The target is translation initiation factor 2 subunit beta.

Target sequence: MSEDYEKLLDRALEQVPKAVLESSRFQIPEAEVAIVGNRTILRNFRSIASALNREPEHLIKYLLRELGVAGNIEGTQAVFQGKFLNTAVDERIRRYVEEFVLCRECGKPDTRLERRERFYILRCEACGARASMRSV

Starting nanobody, numbered sequentially along the chain: EVQLVESGGGQVETGGSLRLSCQASGSLSDLLLVAWFRQRPGKEREFVATIGISLGRKTYGSSVKGRFTISRDNAKSTVYLQMNSLKPEDTAVYYCYALQLRGESWGQGTQVTVSS

Modelled complex:
Amino acid sequence: MSEDYEKLLDRALEQVPKAVLESSRFQIPEAEVAIVGNRTILRNFRSIASALNREPEHLIKYLLRELGVAGNIEGTQAVFQGKFLNTAVDERIRRYVEEFVLCRECGKPDTRLERRERFYILRCEACGARASMRSV
Amino acid sequence: EVQLVESGGGQVETGGSLRLSCQASGSLSDLLLVAWFRQRPGKEREFVATIGISLGRKTYGSSVKGRFTISRDNAKSTVYLQMNSLKPEDTAVYYCYALQLRGESWGQGTQVTVSS
């Protein structure tokens, strides 16, 4: 079953761009935000990091810098010391994806961020491209 | 769901130019990336060009670099592909593609034919 199915599927997929099919697995949850006092709680922070295939520590550092506030990870959530709506958080997540997730050669999101001693390597699983990246 | 409508395809002589347009049904600011892909006769689909929406980074496939330019007009919710110095090898169906955090969309494609 699997081998015949795979061959039939492979023939059908040749009629659809490969980047599209790989991108169809790219489903990032909407930011679930609660504002409590002067703080913003991103309730599904770890789910977002997991869906991006990125370290929570890398993502939180970026979000704190881009939002211009202090904060930290608390369990499955991220806490920002400031008031932000889910649309503001989603906008920063879109920027993060463009900068650290999308391949700089082919644009596909099928990438890994590999840590080296003093920098990161963005490696595309779709086209094999590699790019050096500075830390957040 | 974002809808994408391509236009600007057609027939042109070698060395000529065409500009493709891709109009999105909503604001471009909600997208991660807009791209052009193409499928040449008998070939697999291939990447042509991308533009990232938030940072504006542009990338090009090696076979079109220097000849094709991707650009956008946010007021018209439109992305363009300017194709210059066209070759018979550029003959293909060109597809517009948009990526969002929670999905993707494709246009129906527009035929470009470059005659010798």

All structures and changes in binding described here are computed predictions, not measurements.

Problem. The binder's R102, in CDR3, hydrogen-bonds to the backbone of target I28 and rests against target E30. What does the mutation R102K do?

Solution. The candidate ranks about level with the starting design, which is kept. Lysine loses both contacts and only grazes target F26 and Q27, so arginine's particular interactions seem dispensable.

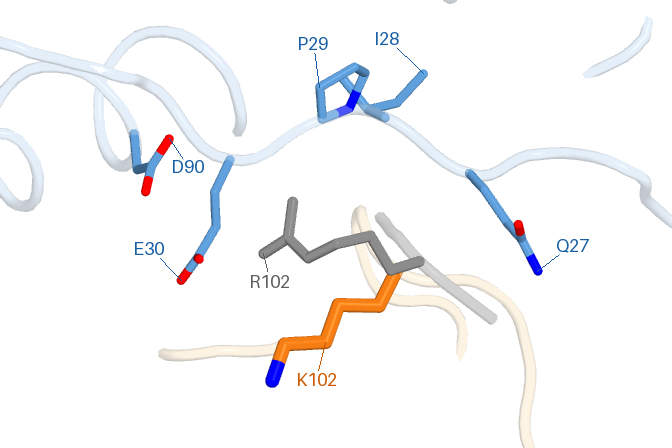
R102K near target I28 and E30, with the old side chain gray, the new one orange and target residues blue. Only one of the repeated predictions is pictured each time, with dashes for its possible hydrogen bonds; a bond that most other predictions lack is treated as absent in the text.

Problem. What if the same arginine, with its contacts to target I28 and E30, is replaced through R102P?

Solution. This is a far poorer predicted binder, with no reliable placement on the target. Since lysine is tolerated, the likely trouble is proline's ring, which restricts the backbone and removes its amide hydrogen.

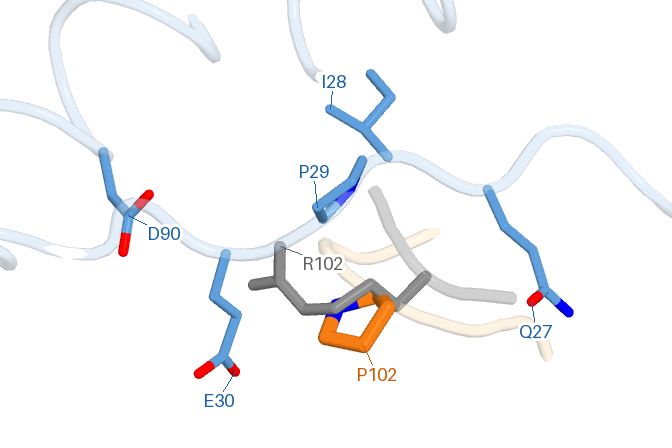
R102P with target Q27, I28 and E30.

Problem. Next door, binder G103 lightly brushes target F26 and Q27. How does G103Q fare?

Solution. It ranks far lower, and the model cannot settle on a complex. The loop may need glycine's flexibility, or lack room for a side chain.

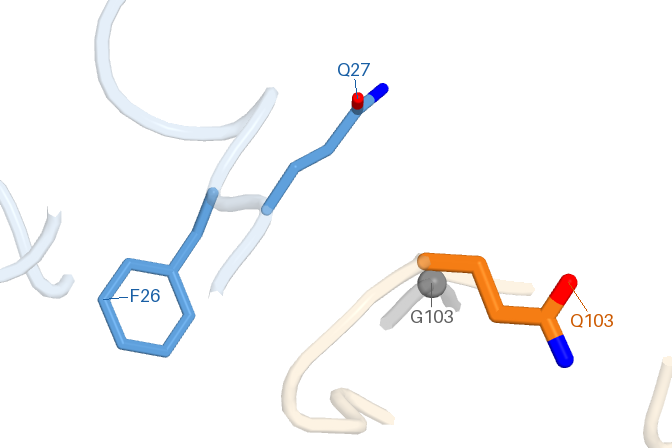
G103Q beside target F26 and Q27.

Problem. In CDR2, binder R57 lies against target R104, although both are positive. What follows from R57K?

Solution. The mutation is predicted to diminish binding, and the placement becomes uncertain. Lysine keeps the like charge but perhaps loses the stacking that two flat arginine groups can achieve.

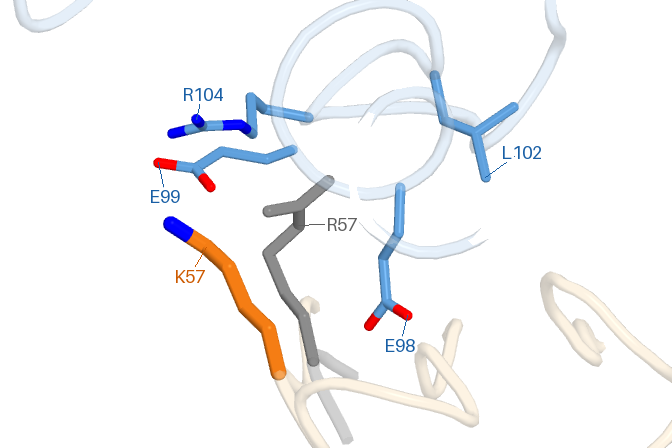
R57K near target R104 and E98.

Problem. Binder L55, also in CDR2, touches target E98 and E99 and forms a backbone hydrogen bond to E98. Does L55V change the prediction?

Solution. Hardly, and leucine stays. Valine preserves the hydrogen bond and contacts target R95 and E98, while the backbone of binder R57 gains a bond to E98. A smaller hydrophobic residue appears sufficient.

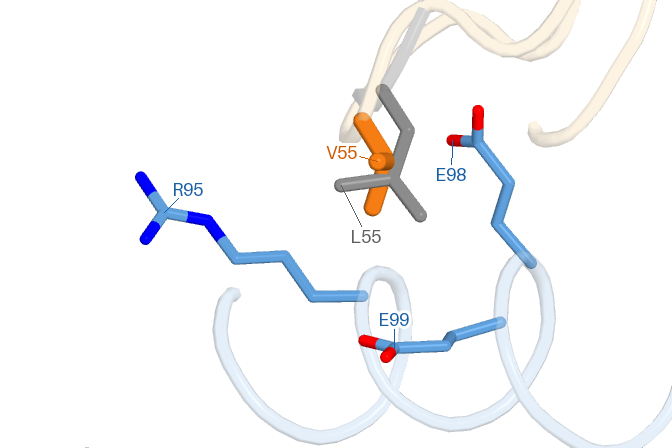
L55V with target R95, E98 and E99.

Problem. Binder Y97, at the base of CDR3, leans on target V20. What is the effect of Y97V?

Solution. The ranking is essentially unchanged, so the mutation is not kept. Valine has no lasting contact with the target, but binder R102 gains a salt bridge to target E30. The V20 contact may matter little, or its loss may be offset.

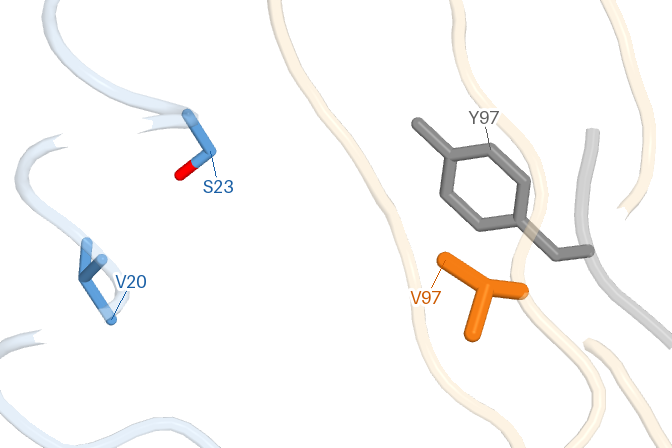
Y97V near target V20 and S23.

Problem. Binder L55 still sits against target E98 and E99. How does L55T compare?

Solution. The candidate is much less likely to bind, by the model, and finds no dependable position. Threonine is shaped like the tolerated valine, which points to its polar hydroxyl as the problem.

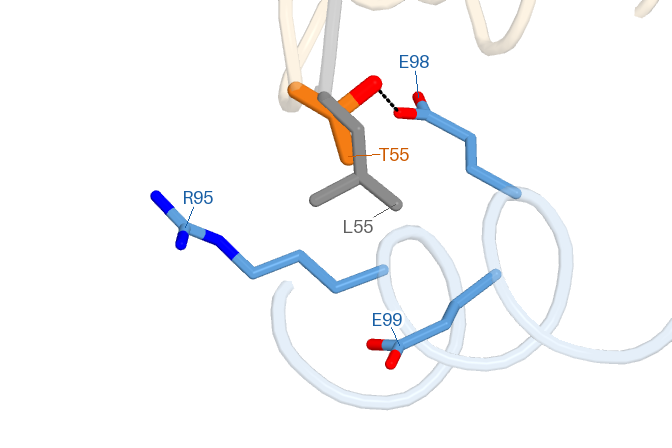
L55T with target R95, E98 and E99.

Problem. Y97F removes only the hydroxyl from the binder tyrosine that meets target V20. What happens?

Solution. It ranks lower, and its arrangement on the target is uncertain. Valine also lacks the hydroxyl and is tolerated, so the contacts do not explain this result.

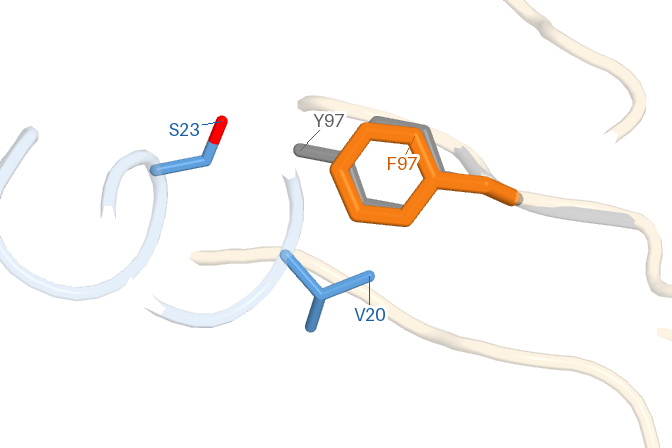
Y97F near target V20 and S23, with the two designs superimposed.

Problem. In CDR1, binder D30 makes only glancing contact with target R94. What does D30G do?

Solution. It is predicted to boost binding, and the candidate becomes the best design so far. Glycine is just as marginal a neighbor of R94, so the contacts offer no explanation. Extra backbone freedom may help the loop settle.

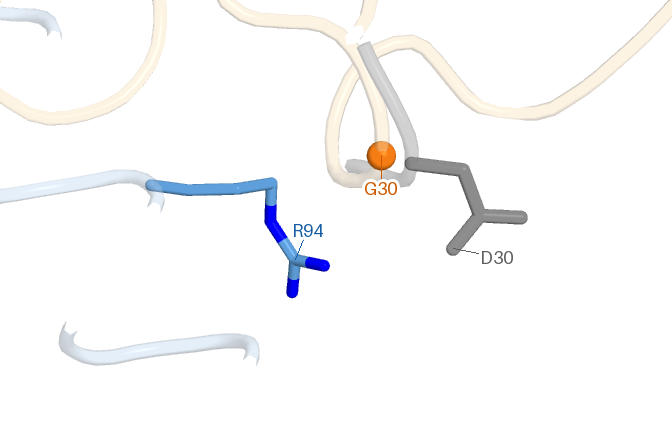
D30G beside target R94.

Problem. Binder L32, in CDR1, nestles against target F26, R94 and V97. With D30G in place, how does L32I fare?

Solution. The candidate is expected to be a stronger binder, and the mutation is carried forward. Isoleucine keeps R94 and V97 and trades F26 for E98, while binder L101 gains contact with target D90. Branching nearer the backbone probably fits this helix face better.

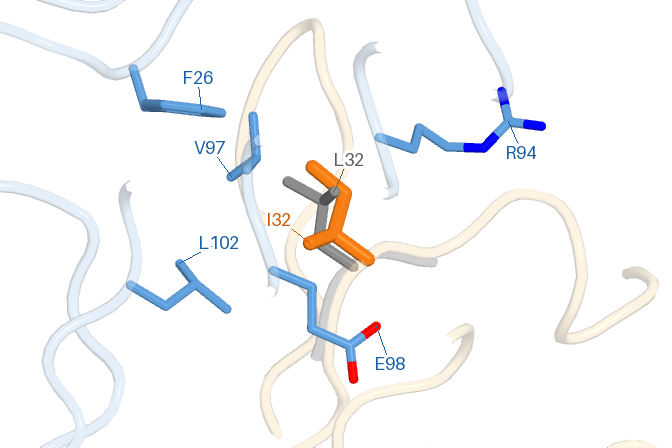
L32I among target F26, R94, V97 and E98.

Problem. Binder G52, in CDR2, just grazes target E98. What comes of adding G52D?

Solution. This ranks far lower than the best design so far, with no trustworthy complex. Aspartate likely brings bulk and a repelling negative charge to the place where CDR2's backbone holds E98.

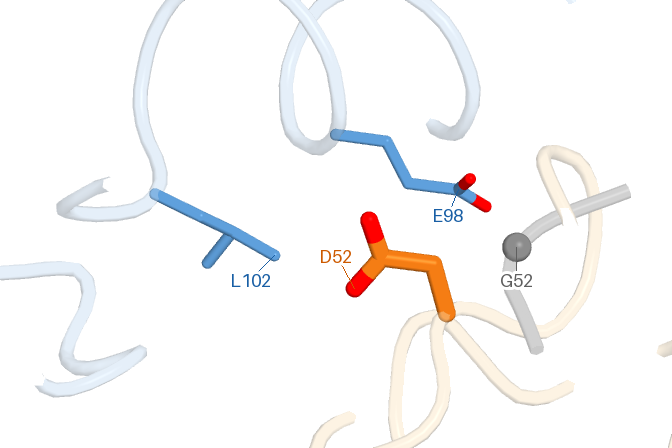
G52D near target E98 and L102.

Problem. Binder I32 now rests on target R94, V97 and E98. What does I32A do?

Solution. It is predicted to diminish binding sharply, and the model cannot place the nanobody with confidence. Alanine is presumably too small to cover the surface that leucine and isoleucine fill.

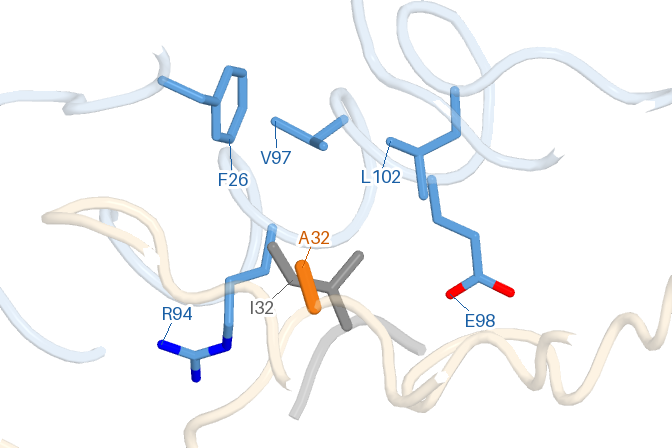
I32A with target R94, V97 and E98.

Problem. Binder L33, in CDR1, lies against target L102. How does L33S compare?

Solution. The candidate is a better predicted binder and becomes the best design so far, joining L33S to D30G+L32I. Serine scarcely reaches L102, so its own contacts do not account for the gain. Less bulk may let neighboring residues sit closer.

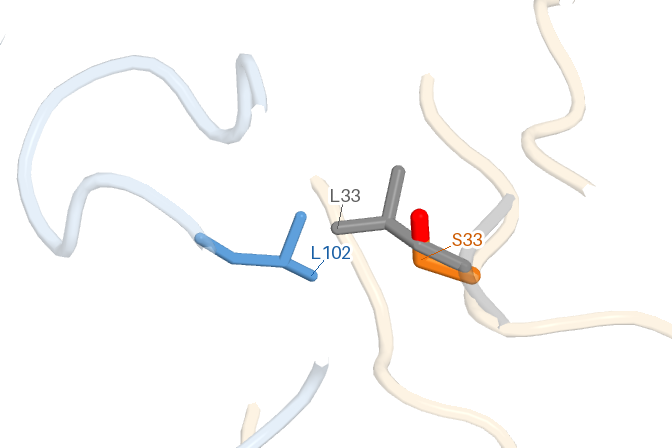
L33S beside target L102, with the two designs superimposed.

Problem. In CDR3, binder E104 now only skims target R25 and F26. What is the effect of E104S?

Solution. Predicted binding stays about the same, and glutamate is retained. Serine makes no consistent contact, which suggests that the negative charge contributes little despite the nearby target arginine.

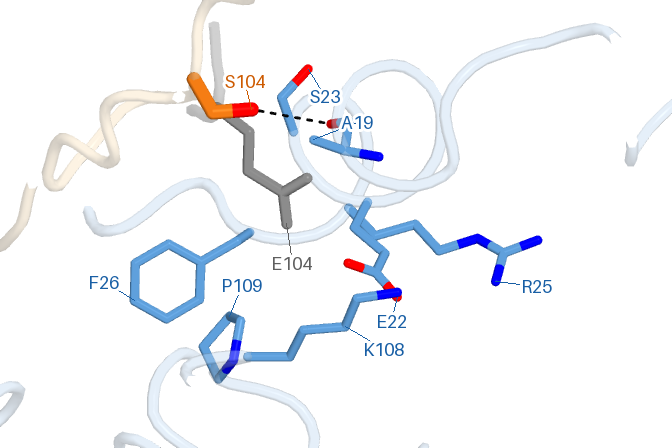
E104S near target S23, R25 and F26.

Problem. Binder Q100, also in CDR3, has a faint contact with target F26. What about Q100R?

Solution. The two designs rank alike, so glutamine stays. Arginine brushes F26 just as lightly, and the added charge seems to find no partner.

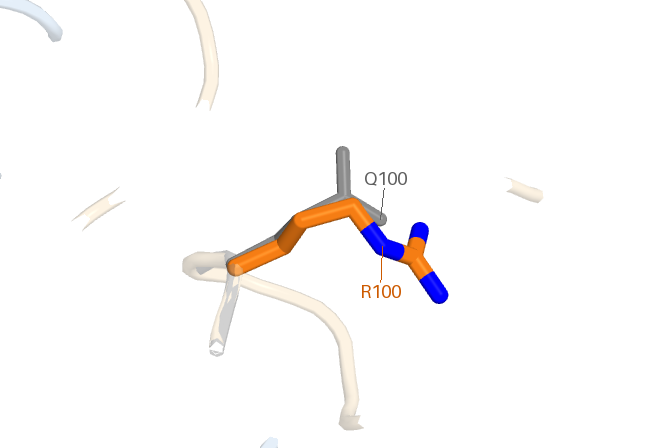
Q100R, with no target residue close enough to be drawn.

Problem. Binder I32 remains against target R94, V97 and E98. How does I32T fare?

Solution. The candidate is expected to be a much weaker binder. The modelled nanobody sits differently, with threonine touching target A129 and hydrogen-bonding to the backbone of target R130. Threonine keeps isoleucine's branching but is smaller and polar, so, like alanine, it probably cannot anchor the original site.

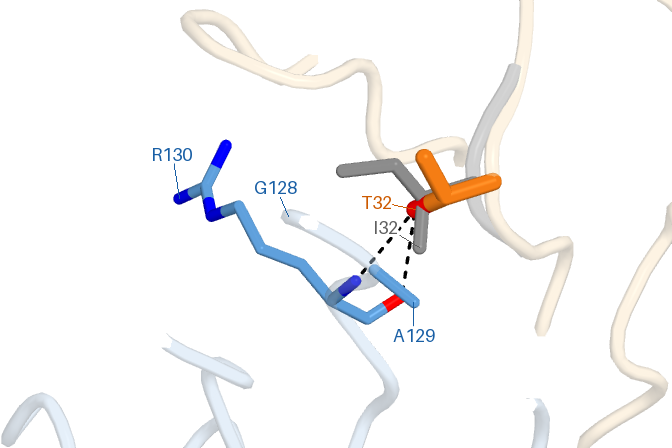
I32T with target G128, A129 and R130, the two designs superimposed.

The best design overall is D30G+L32I+L33S, which ranks far higher than the start and has a confidently predicted interface.

Final sequence: EVQLVESGGGQVETGGSLRLSCQASGSLSGLISVAWFRQRPGKEREFVATIGISLGRKTYGSSVKGRFTISRDNAKSTVYLQMNSLKPEDTAVYYCYALQLRGESWGQGTQVTVSS

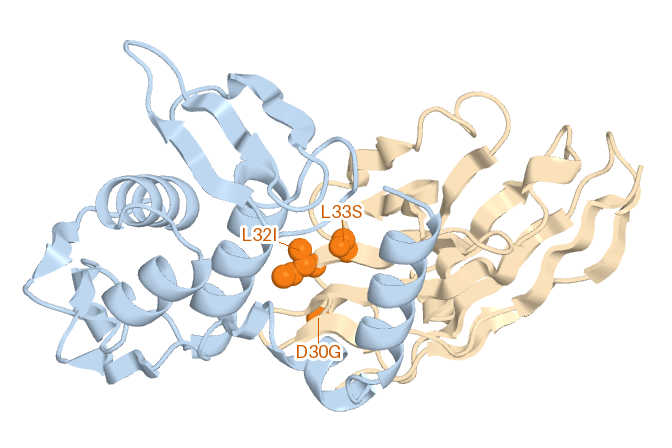
The final complex, with the target pale blue, the binder pale orange and the side chains that differ from the start as orange spheres.

The predictions favor a binder that grips the target helix around R94, V97 and E98. Binder position 32 needs a sizable hydrophobic side chain there, with isoleucine the best of those tried. The backbone of binder residues 53 to 56 hydrogen-bonds to target E98, and this loop does best with glycine at 52, leucine or valine at 55, and arginine at 57 facing target R104. In CDR1, the model prefers glycine to aspartate at 30 and serine to leucine at 33.

CDR3 runs along the target strand from F26 to I28, making backbone hydrogen bonds through binder L101, R102 and G103. Position 102 accepts arginine or lysine, and 103 favors glycine. Binder L99 and L101 add hydrophobic contact, and framework residues F37, F47 and T59 meet the target loop from E105 to K108, though none of these is tested by mutation. The substitutions tried at binder positions 100 and 104 make little difference.

The predictions argue most strongly against a small or polar residue at binder position 32, aspartate at 52, threonine at 55, proline at 102 and glutamine at 103. They also disfavor lysine at 57 and phenylalanine at 97.